# A nanobody against a secreted protein from Mycobacteriaceae

Let's begin with the starting design, a nanobody that lays its CDR3 loop along a strand of the target, a secreted protein from Mycobacteriaceae, while CDR2 rests on the neighbouring surface. The structures and binding effects here may be plausible, but all are computed and none is measured.

The target: MRAWTVIPAVTVLGLGFAVPAEAAPATVKYSLSAIGIGNADFTVQFQDGGQLREESGHTFAGYYWERTVKLDGARPILRVTPAGPPSVFRMSCHITVNDGIPVTNGLLFRAGDYTPQDC

The starting nanobody: QVQLVESGGGLVQAGDSLRLSCAASGRTSGLVAAGWFRQALGKEREFVAVIFLEGGDTYYTDSVKGRFTISRDNAKNTVYLQMNSLKPEDTAVYYCARIRRGKGGSTTDESDYDYWGQGTQVTVSS

Modelled complex:
């Protein structure tokens, strides 16, 4: 479940199309939304311009989070790590590159499990 | 910059179904989510349902779960609310609303919605 764009001056991870736009930065949309029950603290790490950024959040019914970034060669990363006292919570996550088909995952965090999960 | 037009409201009997539509026009490429709210006479406006336009995730208030279904047609910039097994307590003006792309928040909080329709009346007689 990888989606990322390609490189020119040079060509490359083409999806079978004409010249990929390697020199053009990809527009990447990251999103998280609460699906189901759970109030929990978490951190989210996401790739932005070749740097891994980190933000803190607290999920609740109706919660959503989204960021749009430009990536120039770096692969998208969206990682959620439970923080604080762990409780059961769920999130839907999406990574969309250049308005293509989203990479989608359902993240389930169980009580006592601090393991990061990637979209 | 974004105009929302609801349609499909009307007078029906308890147990009937209705389908509401909400067409968006204007600069729609920056929209993230679409929601429905309703306001009964003399009451505060309340959240009903939301759909995320990018991934299709949905969320409903408890009183409509299993009876109402929100859906979208991104090609037409239109969002629907299928309302089955209608009850007199569903009587209200129904508003569609959209969230502009931003940083996040709560889809059940009306203050997070940037664009609103003018509303369509749904009346369910017993």
């Amino acid at each position: 479940m990888r989606a990322w764009t390609v490189i020119p001056a040079v060509t490359v991870l083409g999806l079978g199309f004409a010249v990929p736009a390697e020199a053009a930065p990809a527009t990447v949309k990251y999103s998280l939304s609460a699906i189901g029950i759970g109030n929990a603290d978490f951190t989210v790490q996401f790739q932005d311009g070749g740097q891994l950024r980190e933000e803190s959040g607290h999920t609740f019914a109706g919660y959503y989070w989204e960021r749009t970034v430009k990536l120039d060669g770096a692969r998208p990363i969206l990682r959620v790590t439970p923080a604080g006292p762990p409780s059961v919570f769920r999130m839907s996550c999406h990574i969309t590159v250049n308005d293509g088909i989203p990479v989608t995952n359902g993240l389930l965090f169980r009580a006592g499990d601090y393991t990061p999960q990637d979209c | 910059q974004v105009q929302l037009v609801e349609s499909g409201g009307g007078l029906v009997q308890a147990g009937d179904s209705l389908r509401l539509s909400c067409a968006a026009s204007g600069r729609t490429s920056g929209l993230v989510a679409a929601g429905w709210f309703r306001q009964a006479l003399g009451k505060e406006r309340e959240f009903v349902a939301v759909i995320f336009l990018e991934g299709g995730d949905t969320y409903y208030t408890d009183s409509v779960k299993g009876r109402f279904t929100i859906s979208r047609d991104n090609a037409k910039n239109t969002v629907y609310l299928q309302m089955n097994s209608l009850k007199p307590e569903d009587t209200a003006v129904y508003y569609c609303a959209r969230i502009r792309r931003g940083k996040g928040g709560s889809t059940t909080d009306e203050s997070d919605y940037d664009y609103w329709g003018q509303g369509t009346q749904v009346t369910v007689s017993s």

Numbering runs sequentially along each chain, with no antibody scheme. In CDR3, Gly102, Lys103, Gly105 and Thr107 use their backbones to hydrogen-bond with target Glu66, Arg67, Tyr64 and Gly62, respectively, and Arg101 forms a salt bridge with Glu66. Binder Phe52, Ile99 and Thr107 gather around target Tyr64. In CDR2, Glu54 and Asp57 meet hydroxyl groups on nearby strands.

We compare each design with the baseline, the best one up to that point.

## The polar side of CDR2

First comes Glu54Arg/Asp57Asn. The original Glu54 hydrogen-bonds to target Thr96, and Asp57 to target Ser33 and Ser92. The pair is disfavored by the calculation, so we keep the starting design. No reliable pose emerges. Perhaps those hydroxyls prefer carboxylate partners, but we cannot separate the two substitutions.

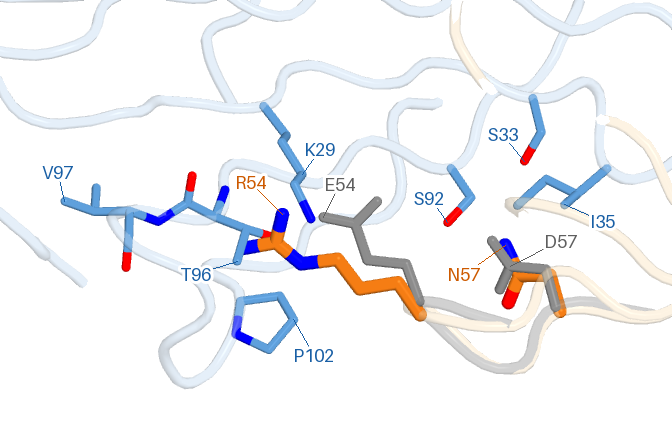
Glu54Arg/Asp57Asn is laid onto the earlier pose, with old side chains gray, new ones orange, and target residues, including Lys29, Ser33, Ser92 and Thr96, blue. Each close-up shows one of several predicted models, with close polar atoms joined by dashes; the text goes by what most predictions agree on, which may be fewer bonds.

Asp57Phe/Gly102Lys replaces the same aspartate, along with the CDR3 glycine whose backbone bonds to target Glu66. This is expected to reduce affinity, and we set it aside. Again the binder cannot be placed with confidence. Phenylalanine cannot reproduce the aspartate's hydrogen bonds, though the lysine could also be responsible.

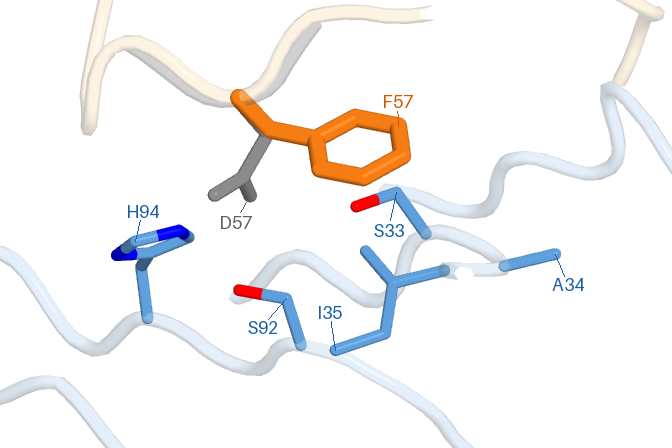
Asp57Phe is overlaid on the earlier pose near target Ser33, Ser92 and His94.

## Around target Tyr64

In Val32Ile/Gly104Ser, the old CDR1 valine only grazes target Glu66, and the old CDR3 glycine skims the strand from Tyr64 to Arg67. The calculation strongly favors this design, and it becomes the baseline. Ile32 now packs against target Tyr64 and Glu66, and Ser104 against Trp65. Elsewhere, binder Tyr59 reaches target Gly62, and binder Glu54 gains a salt bridge to target Lys29, though it also nears the like-charged Asp99. The slightly larger side chains probably fill spare room, but neither can be credited alone.

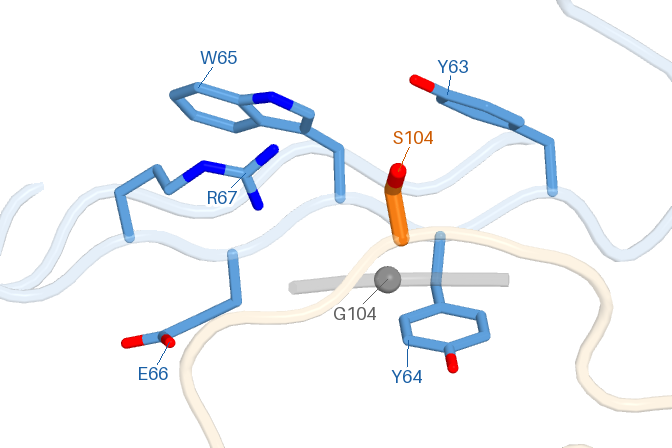
Gly104Ser is shown beside the target strand from Tyr63 to Arg67.

Now take Thr107Asp. The threonine hydrogen-bonds to the backbone of target Gly62, through both its own backbone and its side chain, and leans on Tyr64. The substitution is predicted to be strongly deleterious and is dropped. Without a trustworthy pose, we can only infer that a charged carboxylate, unable to donate a hydrogen bond, is a poor replacement for the hydroxyl.

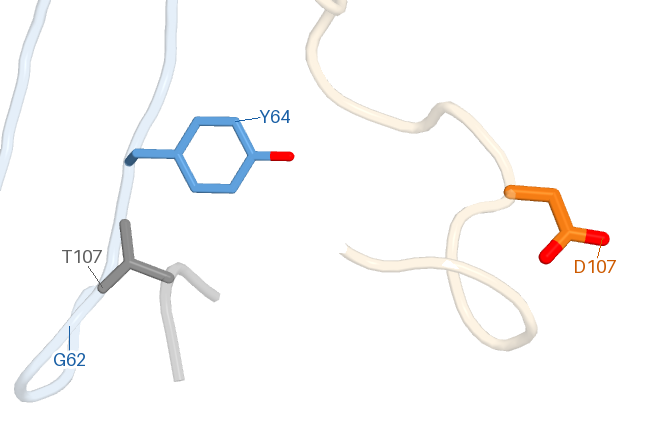
Thr107Asp is placed on the earlier pose with target Gly62 and Tyr64.

Ile99Met changes another binder residue that rests on target Tyr64. It is expected to reduce affinity sharply, so isoleucine stays. Methionine still touches the ring, and binder Tyr59 picks up target Ile35, but the backbone of binder Lys103 loses its bond to target Arg67. The branched isoleucine may support the loop's shape better than a flexible chain does.

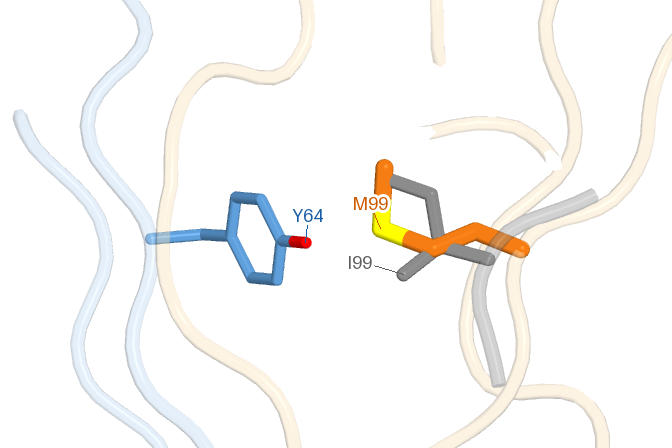
Ile99Met appears next to target Tyr64.

## Beside target Gly62

With Thr107Ser we return to the threonine that bonds to target Gly62 and touches Tyr64. This is predicted to be beneficial, and it joins Val32Ile/Gly104Ser in the baseline. Serine keeps the hydrogen bonds to Gly62 but gives up the packing on Tyr64. Binder Tyr59 and Lys103 also lose their packing on target Gly62 and Tyr64, respectively. The hydroxyl seems to be the useful part, although the contacts do not explain why removing the methyl helps.

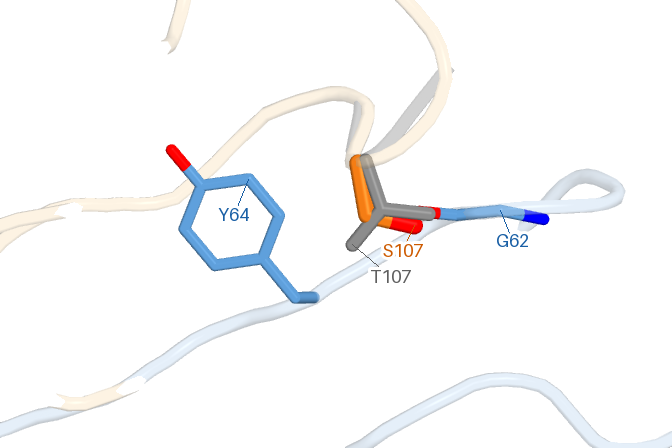
Thr107Ser is drawn with target Gly62 and Tyr64.

Next door, Thr108Ser makes the same exchange at a binder residue that just brushes target Gly62. The prediction is roughly neutral, and the baseline stands. Ser108 has no lasting target contact, which suggests a peripheral position. Binder Tyr59 and Lys103 recover the packing they had lost, with no evident benefit.

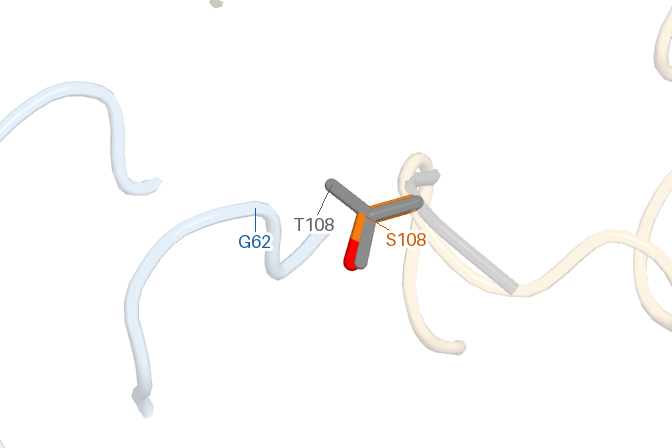
Thr108Ser is seen near target Gly62.

## CDR3 and its neighbours on the target strands

Consider Asp112Leu. In the baseline, this CDR3 aspartate both hydrogen-bonds to target Tyr64 and packs against it. Leucine is strongly disfavored by the calculation and is not kept. The pose is uncertain, but leucine's side chain cannot hydrogen-bond, so the tyrosine plausibly loses a polar partner.

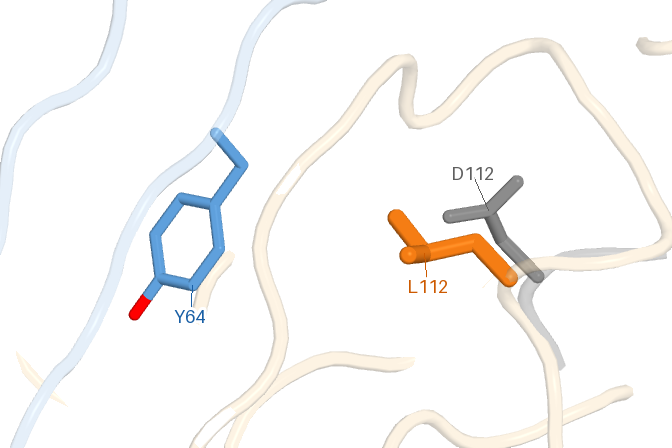
Asp112Leu is shown with target Tyr64.

Gly102Arg adds a long, positive side chain where the binder's backbone bonds to target Glu66. Affinity is expected to fall, so glycine remains. Arg102 lies against target Tyr64, while the backbone bond disappears and binder Asp112 stops packing on that ring. Binder Lys103 gains packing on target Arg67, and binder Arg101 forms a salt bridge with Glu66 while approaching the target's positive Lys29. The loop seems to rearrange around the added bulk, at a cost the new contacts do not repay.

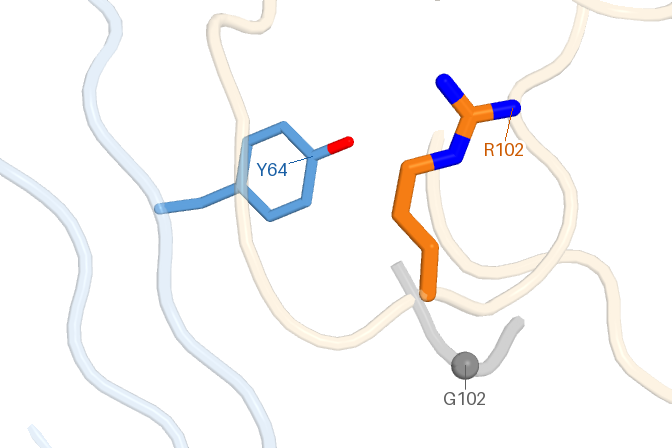
Gly102Arg is shown by target Tyr64, with the old binder laid onto the new pose.

Asp57Asn/Asp112Glu alters two binder aspartates. In the baseline, Asp57 bonds to target Ser33, Ser92 and His94, while Asp112 bonds to and rests on Tyr64. The design is predicted to be deleterious, and we keep both aspartates. Asn57 retains Ser33 but trades Ser92 and His94 for the backbone of target Ala34, and binder Tyr59 gains bonds to the backbone of Ala34 and Ile35. Glu112 keeps the hydrogen bond to Tyr64 but loses the packing. Either the lost charge at 57 or the extra length at 112 could account for the result.

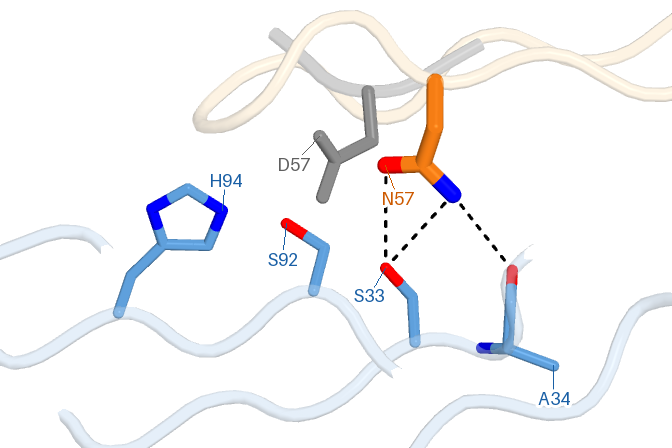
Asp57Asn appears among target Ser33, Ala34, Ser92 and His94.

Now Gly102Glu/Ser104Met, where the glycine bonds to target Glu66 and the serine sits against Trp65. A large reduction in affinity is expected, and neither substitution is carried forward. Glu102 preserves the backbone bond and touches target Thr68, and Met104 still meets Trp65. Between them, however, binder Lys103 loses its backbone bond to target Arg67 while gaining packing on Tyr64. Larger side chains may strain this stretch, and a new negative charge near Glu66 may add to the cost.

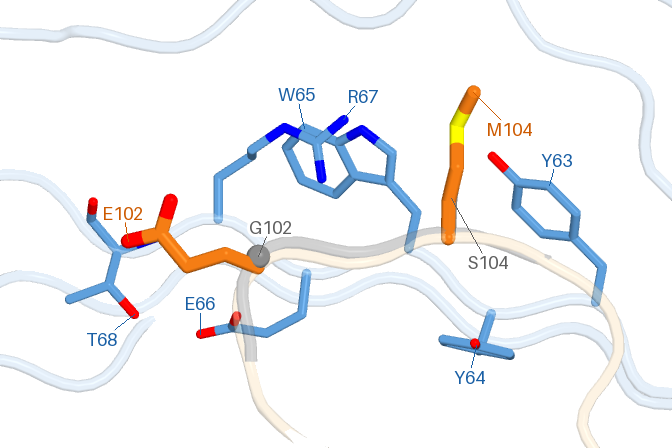
Gly102Glu/Ser104Met is drawn along target Tyr63 to Thr68.

Asp112Met puts a flexible, nonpolar chain in place of the aspartate that bonds to target Tyr64. The calculation strongly disfavors it, leaving the baseline unchanged. Met112 makes no steady contact with the target, binder Ile99 comes off Tyr64, and binder Lys103 loses its bond to Arg67. Taken with the leucine and glutamate designs, this suggests that a short, polar side chain here helps organize CDR3.

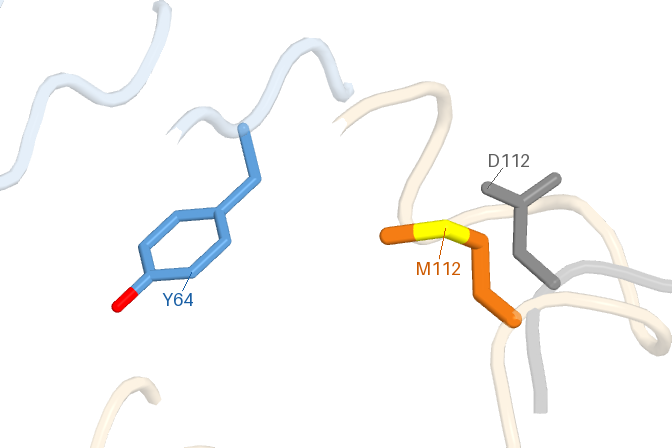
Asp112Met is pictured with target Tyr64.

## Near target Lys29 and Phe60

Ser29Gln lengthens a CDR1 residue that barely reaches the target's Lys29. It is predicted to be about neutral, and we keep serine. The glutamine finds no stable partner on the target, so this position probably contributes little.

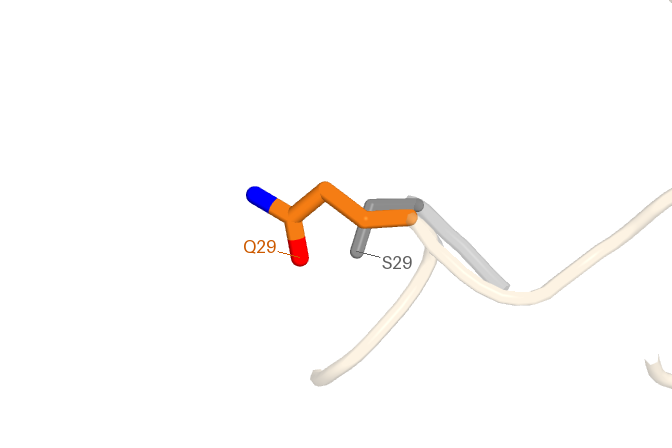
Ser29Gln is shown with no target residue close enough to draw.

Ser29Val/Ser106Glu changes that same serine and a CDR3 serine that rests on target Phe60. Together they are predicted to be strongly deleterious, and both are discarded. Val29 has no persistent target contact, Glu106 still meets Phe60, and binder Ser107 gains packing on target Tyr64. These contacts do not explain the loss. A charge beside the aromatic ring is one suspect, but the valine cannot be excluded.

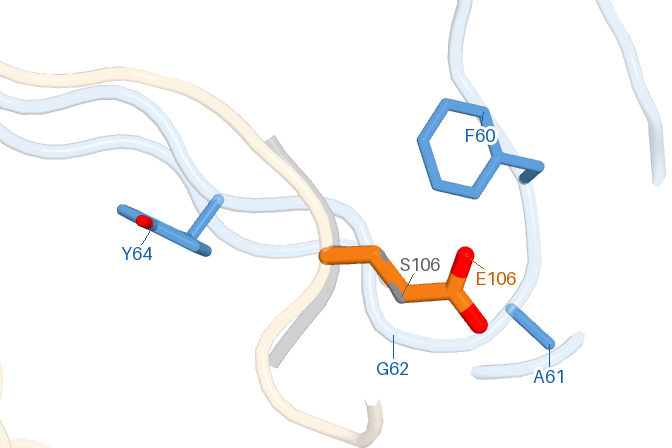
Ser106Glu appears with target Phe60, Ala61, Gly62 and Tyr64.

Arg101Leu replaces a binder arginine that, in the current baseline, only grazes target Glu66 and Thr68. It is expected to reduce affinity and is not adopted. Leucine makes similarly faint contact with those residues and with target Lys29, while binder Lys103 gains packing on Tyr64. The arginine may offer a longer-range attraction to Glu66 that leucine lacks.

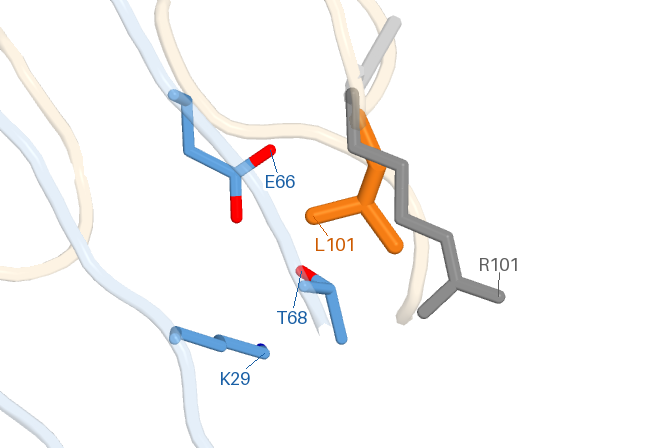
Arg101Leu is shown near target Lys29, Glu66 and Thr68.

## The whole interface

The best design overall is Val32Ile/Gly104Ser/Thr107Ser. The calculation strongly favors it over the start, and its interface is predicted with confidence.

Its sequence: QVQLVESGGGLVQAGDSLRLSCAASGRTSGLIAAGWFRQALGKEREFVAVIFLEGGDTYYTDSVKGRFTISRDNAKNTVYLQMNSLKPEDTAVYYCARIRRGKSGSSTDESDYDYWGQGTQVTVSS

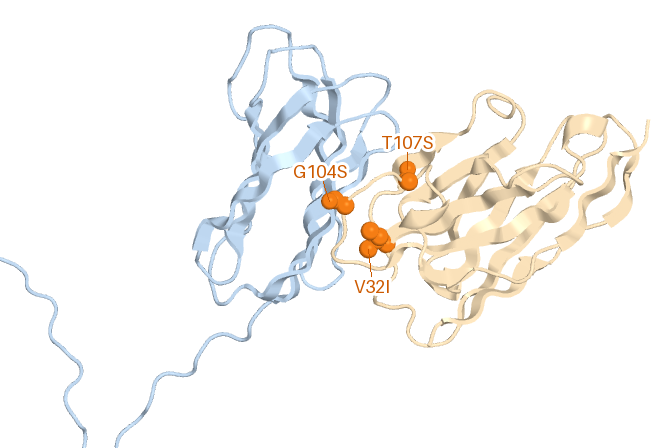
The final complex shows the target in pale blue and the binder in pale orange, with the side chains that differ from the start as orange spheres.

So what does this target want? The predictions favor a CDR3 whose backbone hydrogen-bonds along target Gly62 to Arg67, using binder positions 102, 103, 105 and 107. Small residues suit much of this stretch: glycine at 102 and 105, and serine at 104 against target Trp65, at 106 against Phe60 and at 107 beside Gly62.

They also favor surrounding target Tyr64 with the binder's hydrophobic Ile32, Phe52 and Ile99, with Asp112 as its polar partner. In CDR2, they favor keeping the acids, Glu54 for target Lys29 and Thr96, and Asp57 for Ser33, Ser92 and His94.

Binder positions 29 and 108 appear to tolerate the polar exchanges tried. The predictions argue against long side chains at 102, aspartate at 107, nonpolar residues at 112, methionine at 99 and leucine at 101. Glutamate at 106 also deserves caution, though it appears only as part of a pair.